# Substitutions in a helical minibinder against carbon monoxide dehydrogenase

A protein surface that mixes nonpolar side chains with charged and polar ones poses a double problem: a binder must shield the former from water while leaving the latter solvated or supplying them with partners. The site considered here, on carbon monoxide dehydrogenase from Chloroflexota, was of this kind, with leucine, proline and phenylalanine lying near arginine and glutamine.

Target sequence, possibly a single domain of the enzyme: MILKDSFTVDAPLEDVWAFLQDIPRLSACIPGIEEVEEIEPDVYRGVMKVKVGPLSAKFSGQVKVLERVAPERLVALVEGEDHSSASSAKATFKGVLTREKNGTRLEYETDVSMRGRLAQFGFAVIRGTAKKMTGIFAKNMQEALKS

Starting minibinder, 82 residues: SEKAEFLDEAFDFMAEANHLIEEYEDEDPEAVAVLKKLQSRGTKLYEEARDNPNISEKRLRKLRRILRELRAKLDEVKRKLQ

Computed backbone of the complex, before any changes:
């Protein structure tokens, strides 16, 4: 399942790129993120609480940065499990930054797969959750960069 | 196990309710409102059993009875939509 979106941040490209490399600041902008820890270079372990349909899920997993082309491109692999529903999720995130006259455009594509019981709620539910989370992230990131 | 079977049945109920809600959300708001209430009730049954490692057989039988009642109501709404 491919999810695409984009938004513009009112900040210079260099500041946006630096923000994306600062995992503590970045994770604070993502709703539901807990227990984020770097376990080796470019590999992070964490917990995310997210609502999937009527259920609250708790995914434990890892993020691996697979490619970094400063200051414009990032590829990451995200994997996690929710033990209570015997479900797992995997996502490949690809993000690109572009200079604009009045800010920086972040375009991204996420290829998401989910297995197990939570996958029965279907694509529309997963897409809706992801879109809501992206909206919150974009707002929080803009606030963080206004300093 | 009896708990595992109940969790499966309750999850199937929640998923079916969700698909009906998505299918009819724009066509029959009143039916969707009923489906959402049924789903919420079924979700609470699922969560009680899931979150209680020591749930008694007596309690589990009661949850299963309630789930059957919710299933019957779901089927009634489904018939009216078709």
């Amino acid at each position: 399942m491919i999810l695409k979106d984009s938004f513009t941040v009112d900040a210079p490209l260099e500041d946006v790129w630096a923000f994306l490399q600062d995992i503590p600041r970045l994770s604070a902008c993502i709703p539901g993120i807990e227990e984020v820890e770097e376990i080796e270079p470019d590999v992070y372990r964490g917990v995310m609480k997210v609502k999937v349909g009527p259920l609250s899920a708790k995914f434990s997993g890892q993020v691996k940065v697979l490619e970094r082309v400063a200051p414009e491109r990032l590829v990451a692999l995200v994997e996690g499990e929710d033990h209570s529903s015997a479900s797992s999720a995997k996502a490949t995130f690809k993000g690109v930054l572009t200079r604009e006259k009045n800010g920086t455009r972040l375009e991204y594509e996420t290829d998401v797969s989910m297995r197990g019981r939570l996958a029965q709620f279907g694509f529309a539910v997963i897409r809706g959750t992801a879109k809501k989370m992206t909206g919150i992230f974009a707002k929080n990131m803009q606030e963080a960069l206004k300093s | 196990s009896e708990k595992a079977e109940f969790l499966d049945e309750a999850f199937d109920f929640m998923a079916e309710a969700n698909h009906l809600i998505e299918e009819y959300e724009d066509e029959d708001p009143e039916a969707v409102a009923v489906l959402k209430k049924l789903q919420s009730r079924g979700t609470k049954l699922y969560e009680e059993a899931r979150d209680n490692p020591n749930i008694s057989e007596k309690r589990l039988r009661k949850l299963r009875r309630i789930l059957r009642e919710l299933r019957a109501k779901l089927d009634e709404v489904k018939r009216k939509l078709q």

All structures and outcomes below came from computational prediction, and none was measured in a laboratory. Each mutant was made from the running best, initially the starting design, and compared with it. Substitutions always refer to the binder.

## 1. S40A

Ser40, in helix 2, was replaced by alanine. It had no assignable contacts, because the starting design could not be placed reliably on the target. The predicted stability of the complex was essentially unchanged, and the substitution was not kept. Removing the hydroxyl left the binding mode unresolved.

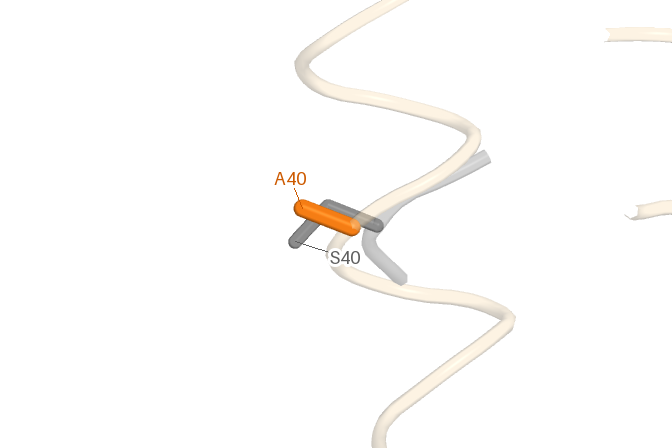
S40A, with the old side chain in gray and the new in orange; target residues, blue in other close-ups, are too distant to appear. Only one of the repeated predictions is pictured each time, with dashes for its possible hydrogen bonds; the text counts only contacts that most of the models share.

## 2. F11E

Glutamate replaced Phe11, an aromatic residue of helix 1 with no established partner. This mutant was predicted to destabilize the complex and was discarded. Its placement remained uncertain, so it can only be conjectured that a negative charge suited this position poorly.

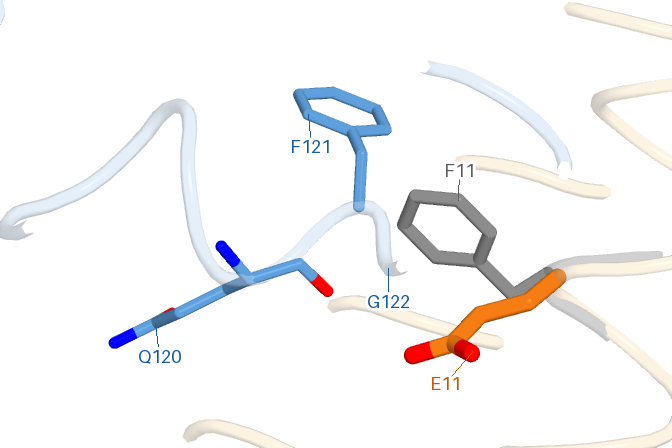
F11E near target Gln120, Phe121 and Gly122, with the earlier binder superposed on the mutant's pose.

## 3. E22N

Glu22 in helix 1, likewise without defined contacts, became the shorter, neutral asparagine. The modelled complex was neither stabilized nor destabilized, and the starting design remained the running best. No dependable orientation emerged with the loss of this charge.

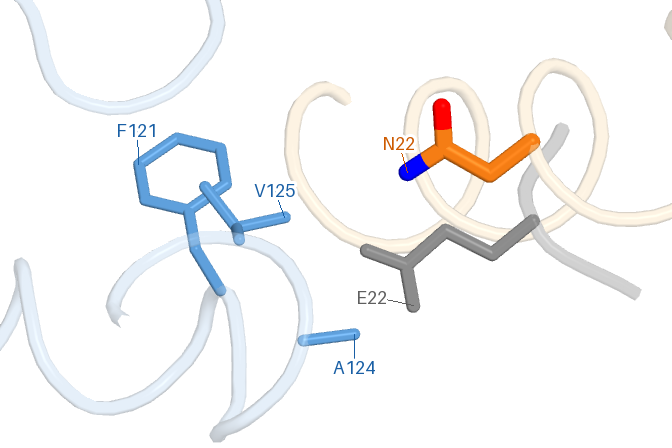
E22N with target Phe121, Ala124 and Val125.

## 4. H19L/Q39G

His19 in helix 1 became leucine, and Gln39 in helix 2 became glycine; neither had a known partner. Together the substitutions were predicted to destabilize the complex, and both were dropped. There was no reliable interface to explain this. Glycine tends to weaken helices, but its effect could not be separated from the loss of histidine.

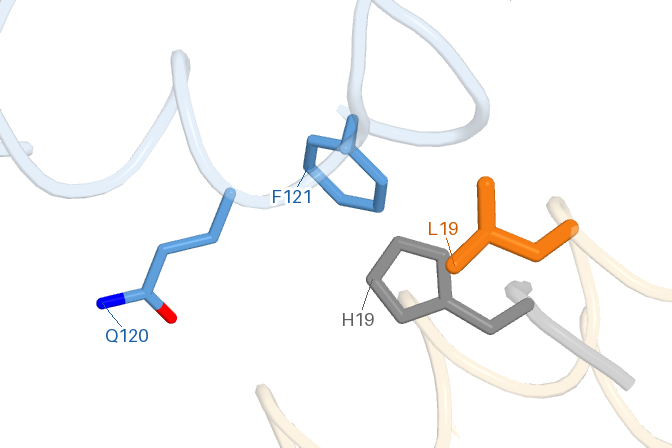
H19L with target Gln120 and Phe121.

## 5. E47Q

Glu47 in helix 2, whose contacts were undetermined, was exchanged for glutamine, removing the charge while preserving the shape. Computed stability stayed about level, so glutamate was retained. The binder still lacked a settled position on the target.

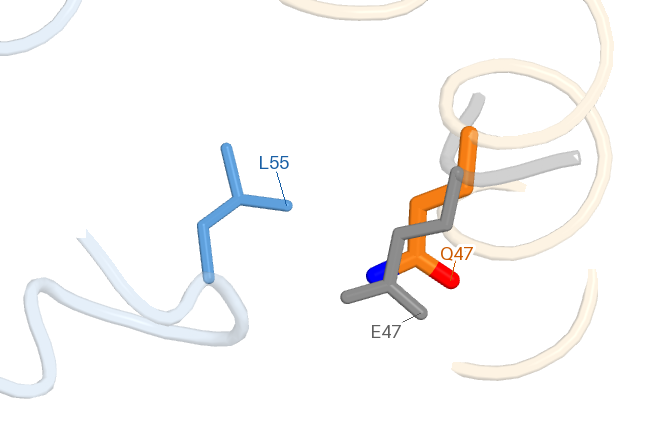
E47Q with target Leu55.

## 6. R50Y

Tyrosine took the place of Arg50, a helix 2 residue with no contacts yet defined. The prediction was for a destabilized complex, and the mutant was set aside. A flexible cation had given way to a neutral ring, but the uncertain docking offered no structural explanation.

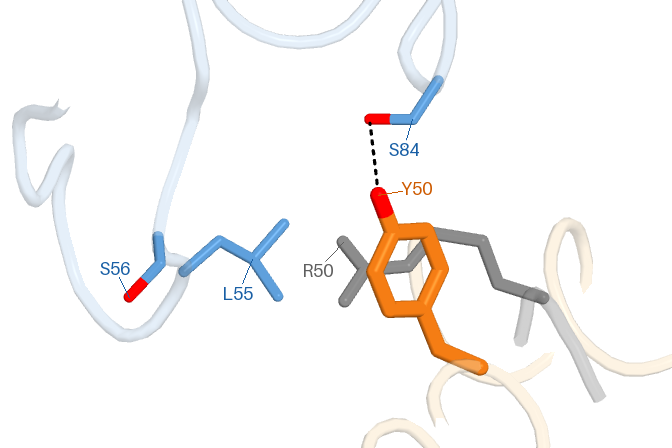
R50Y with target Leu55, Ser56 and Ser84.

## 7. D8L/M14F

Two helix 1 residues without assigned partners were changed, Asp8 to leucine and Met14 to phenylalanine. The pair was predicted to destabilize the complex and was not carried forward. Added hydrophobicity did not produce a clear binding mode, and neither substitution could be blamed individually.

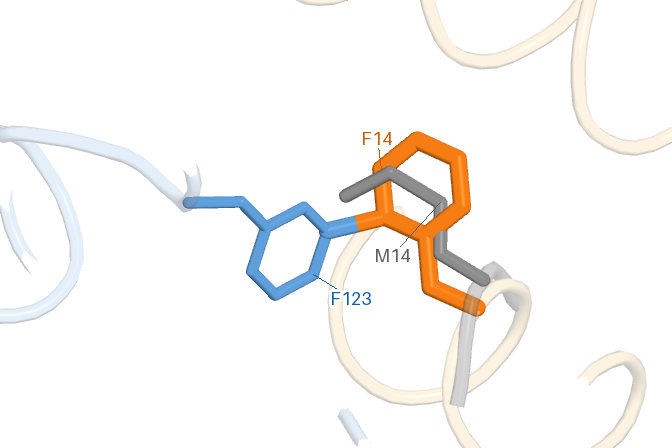
M14F near target Phe123, with the earlier binder superposed on the mutant's pose.

## 8. F11V

Phe11 in helix 1, still without a defined partner, was replaced by valine. This substitution was predicted to stabilize the complex greatly, and the mutant became the running best.

The binder now adopted a well-defined pose, with Val11 nestled against target Arg117, Gln120 and Phe121. A compact nonpolar side chain probably let helix 1 approach closely enough for its other residues to engage. This reading fits all three residues examined here: phenylalanine may have been too bulky, whereas glutamate would have brought a charge against the target's aromatic ring.

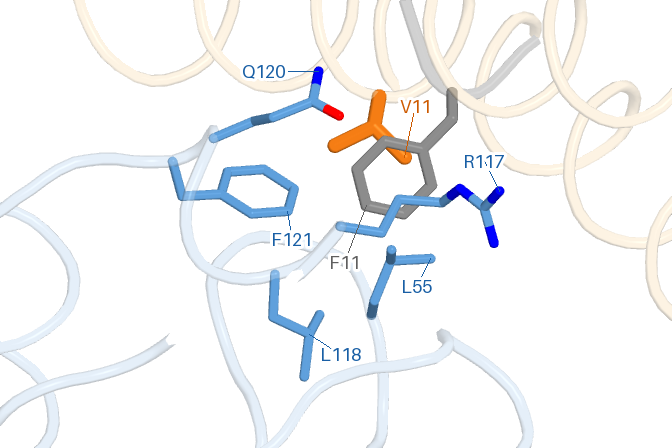
F11V among target Leu55, Arg117, Leu118, Gln120 and Phe121.

## 9. M14D/A15I

In the new running best, Met14 lay against target Pro54, Leu55 and Phe121, and Ala15 against the same Phe121. These helix 1 residues became aspartate and isoleucine, respectively. A large destabilization was predicted, and the mutant was rejected.

The binder could no longer be positioned with confidence. Burying a carboxylate on a nonpolar patch is costly, and isoleucine may have crowded a space that accommodated alanine. Either or both could have been responsible.

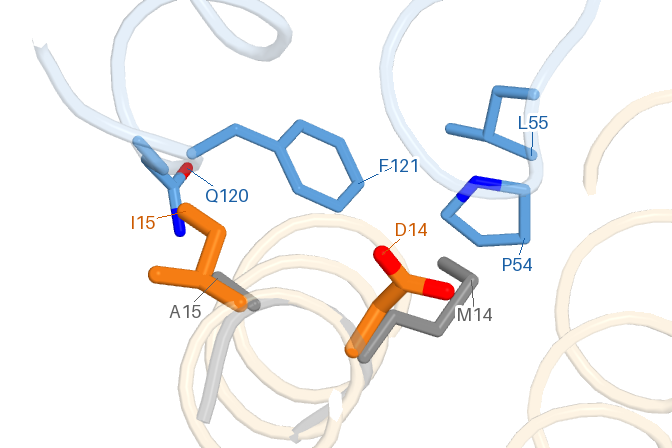
M14D/A15I superposed on the earlier design's pose, with target Pro54, Leu55, Gln120 and Phe121.

## 10. L7D/D8Q

Leu7, which rested on target Arg117, became aspartate. Its helix 1 neighbour Asp8, which formed a salt bridge with that arginine and a backbone hydrogen bond with target Gln120, became glutamine. The combination was predicted to destabilize the complex severely and was not kept.

The defined pose was lost. Moving the negative charge by one position apparently could not replace the original pairing of a nonpolar contact and a salt bridge, although the two losses were not tested separately.

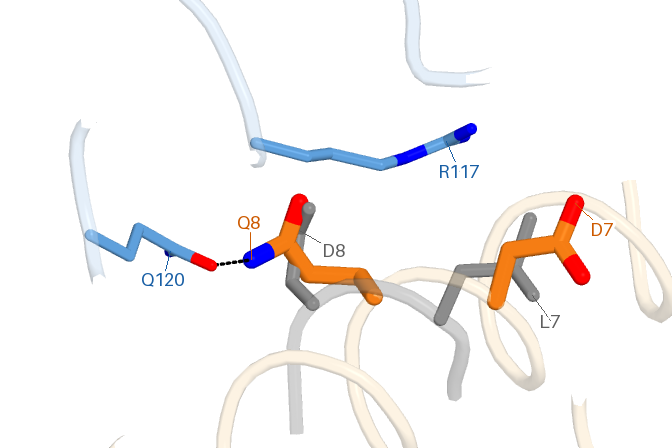
L7D/D8Q with target Arg117 and Gln120.

## 11. A4G

Ala4, near the start of helix 1, only grazed target Arg117 and was replaced by glycine. No appreciable change in stability was predicted, and alanine stayed. Gly4 made the same marginal contact, suggesting that the methyl group contributed little at this edge of the interface.

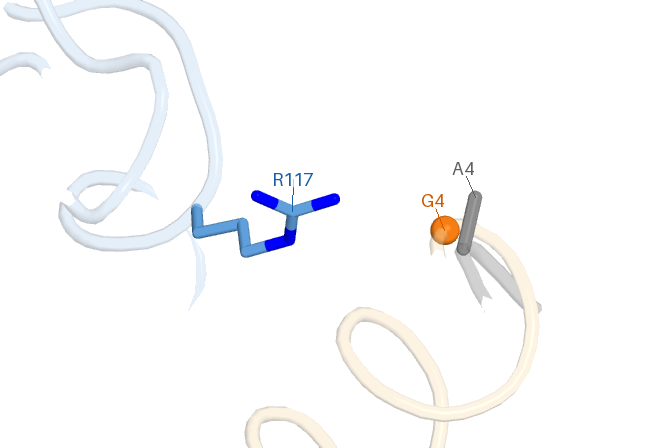
A4G with target Arg117.

## 12. D8E/N18F

Asp8, the partner of target Arg117 and Gln120, was lengthened to glutamate. Farther along helix 1, Asn18, which brushed target Gly53, Pro54 and Val125, became phenylalanine. The modelled complex was strongly destabilized, and the F11V design remained the running best.

No trustworthy pose survived, even though the charge at position 8 was conserved. The extra methylene may have displaced the carboxylate, or the rigid ring at position 18 may not have fitted; this mutant could not distinguish the two.

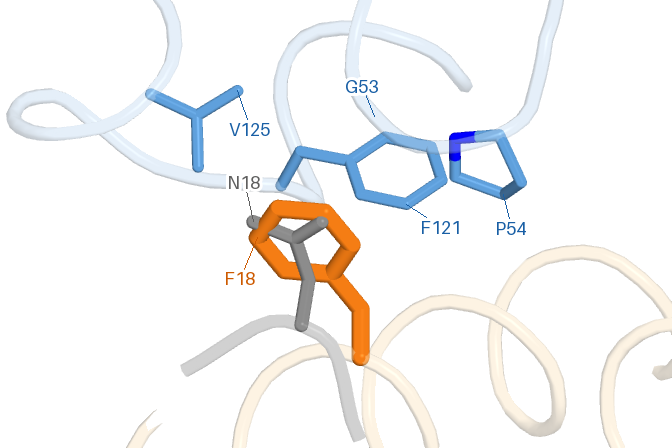
N18F with target Gly53, Pro54, Phe121 and Val125.

## 13. M14A

Met14, in contact with target Pro54, Leu55 and Phe121, was truncated to alanine. The substitution was predicted to destabilize the complex, and this mutant was not adopted.

Of those three partners, Ala14 kept only Phe121. Elsewhere on the binder, Val11 reached target Leu55, Asn18 settled against target Phe121, and His19 formed a hydrogen bond to the backbone of that phenylalanine. These gains seemingly did not repay the nonpolar coverage that methionine had provided.

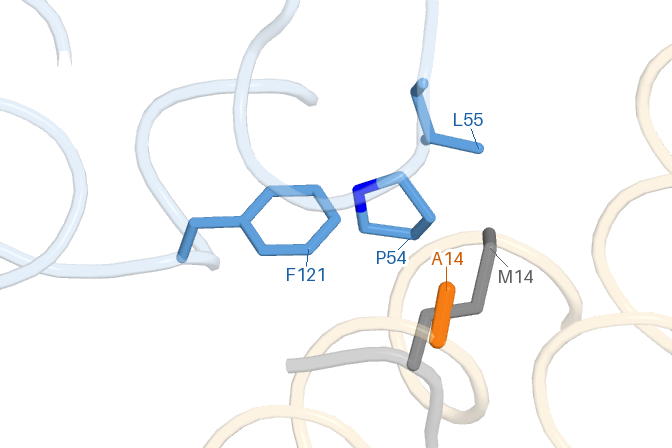
M14A with target Pro54, Leu55 and Phe121.

## 14. D12R/M14A

Asp12 in helix 1, in faint contact with target Gln120, became arginine, while Met14, which covered target Pro54, Leu55 and Phe121, again became alanine. This pair was predicted to stabilize the complex, and both substitutions joined F11V in the running best.

Arg12 formed a hydrogen bond to target Gln120, whereas Ala14 only skimmed target Pro54 and Phe121. Binder Val11 and Thr43, the latter in helix 2, both gained contact with target Leu55. Because M14A alone had been unfavorable, the improvement could be traced to D12R, at least in the presence of Ala14. Arginine's greater reach probably allowed a polar contact that aspartate could not make. Whether it would also have helped alongside Met14 was not tested.

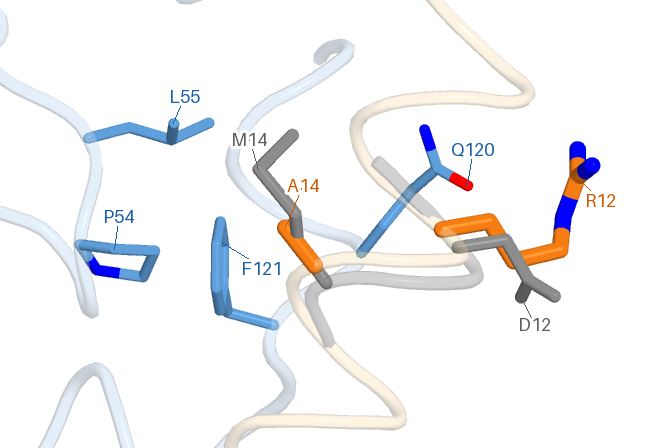
D12R/M14A with target Pro54, Leu55, Gln120 and Phe121.

## 15. N18Q

Asn18, now in glancing contact with target Gly53, Pro54, Phe121 and Val125, was extended to glutamine. The prediction showed a stabilized complex, making this mutant the running best.

Gln18 lay closely against target Gly53, Phe121 and Val125, and binder Ala14 gained firmer contact with target Pro54. One additional methylene probably closed a gap while keeping a flexible chain and a polar tip. Phenylalanine at this position had lacked that flexibility, but it had been tried only with D8E and in an earlier background.

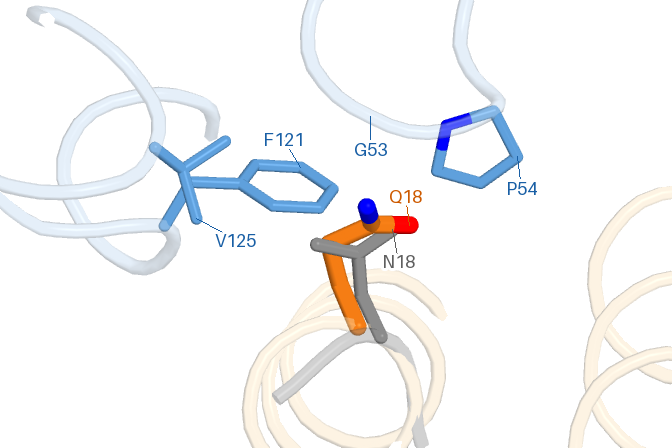
N18Q with target Gly53, Pro54, Phe121 and Val125.

## 16. K37E

Lys37 in helix 2 had no persistent contact with the target and was changed to glutamate. The charge reversal left predicted stability much as it was and was not retained. Glu37 also found no lasting partner, consistent with a position outside the interface.

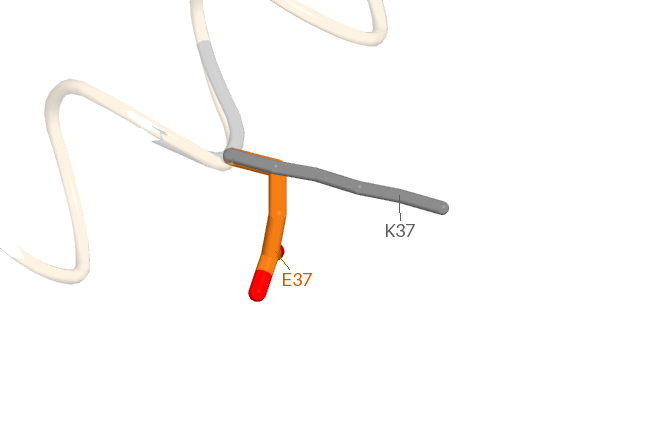
K37E, with no target residue near enough to be drawn.

## The resulting design and the preferences of the site

The best design overall was mutant 15, carrying F11V/D12R/M14A/N18Q. It was predicted to form a far more stable complex than the starting design, with a confidently modelled interface.

Final sequence: SEKAEFLDEAVRFAAEAQHLIEEYEDEDPEAVAVLKKLQSRGTKLYEEARDNPNISEKRLRKLRRILRELRAKLDEVKRKLQ

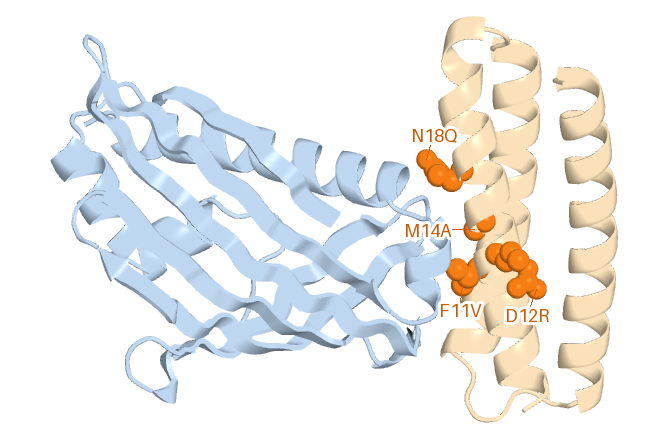
The whole final complex, with the target in pale blue, the binder in pale orange and the side chains of F11V/D12R/M14A/N18Q as orange spheres.

The predictions favored an interface carried mainly by helix 1 and centred on a compact nonpolar residue at position 11, where valine met target Leu55, Arg117, Gln120 and Phe121. On one side, binder Leu7 and Asp8 offered target Arg117 a nonpolar surface and a short carboxylate. On the other, binder Ala14, Ala15 and the flexible Gln18 gathered around target Phe121, while His19 hydrogen-bonded to its backbone. Alanine at position 14 was favored only together with Arg12, although that arginine's hydrogen bond to target Gln120 was not among the final contacts. Helix 2 supported the flank, with Gln39 on target Pro54, Thr43 and Tyr46 on target Leu55, and Arg50 on target Ser84.

The predictions disfavored phenylalanine or glutamate at binder position 11, tyrosine at 50 in the starting design, and shortening Met14 on its own. Paired substitutions also warned, less specifically, against disturbing Leu7 and Asp8 or bringing an acid or added bulk against the nonpolar patch from positions 14 and 15, or an aromatic ring from position 18. Overall, they favored modest nonpolar side chains at the centre of the site, with polar groups of suitable reach around it.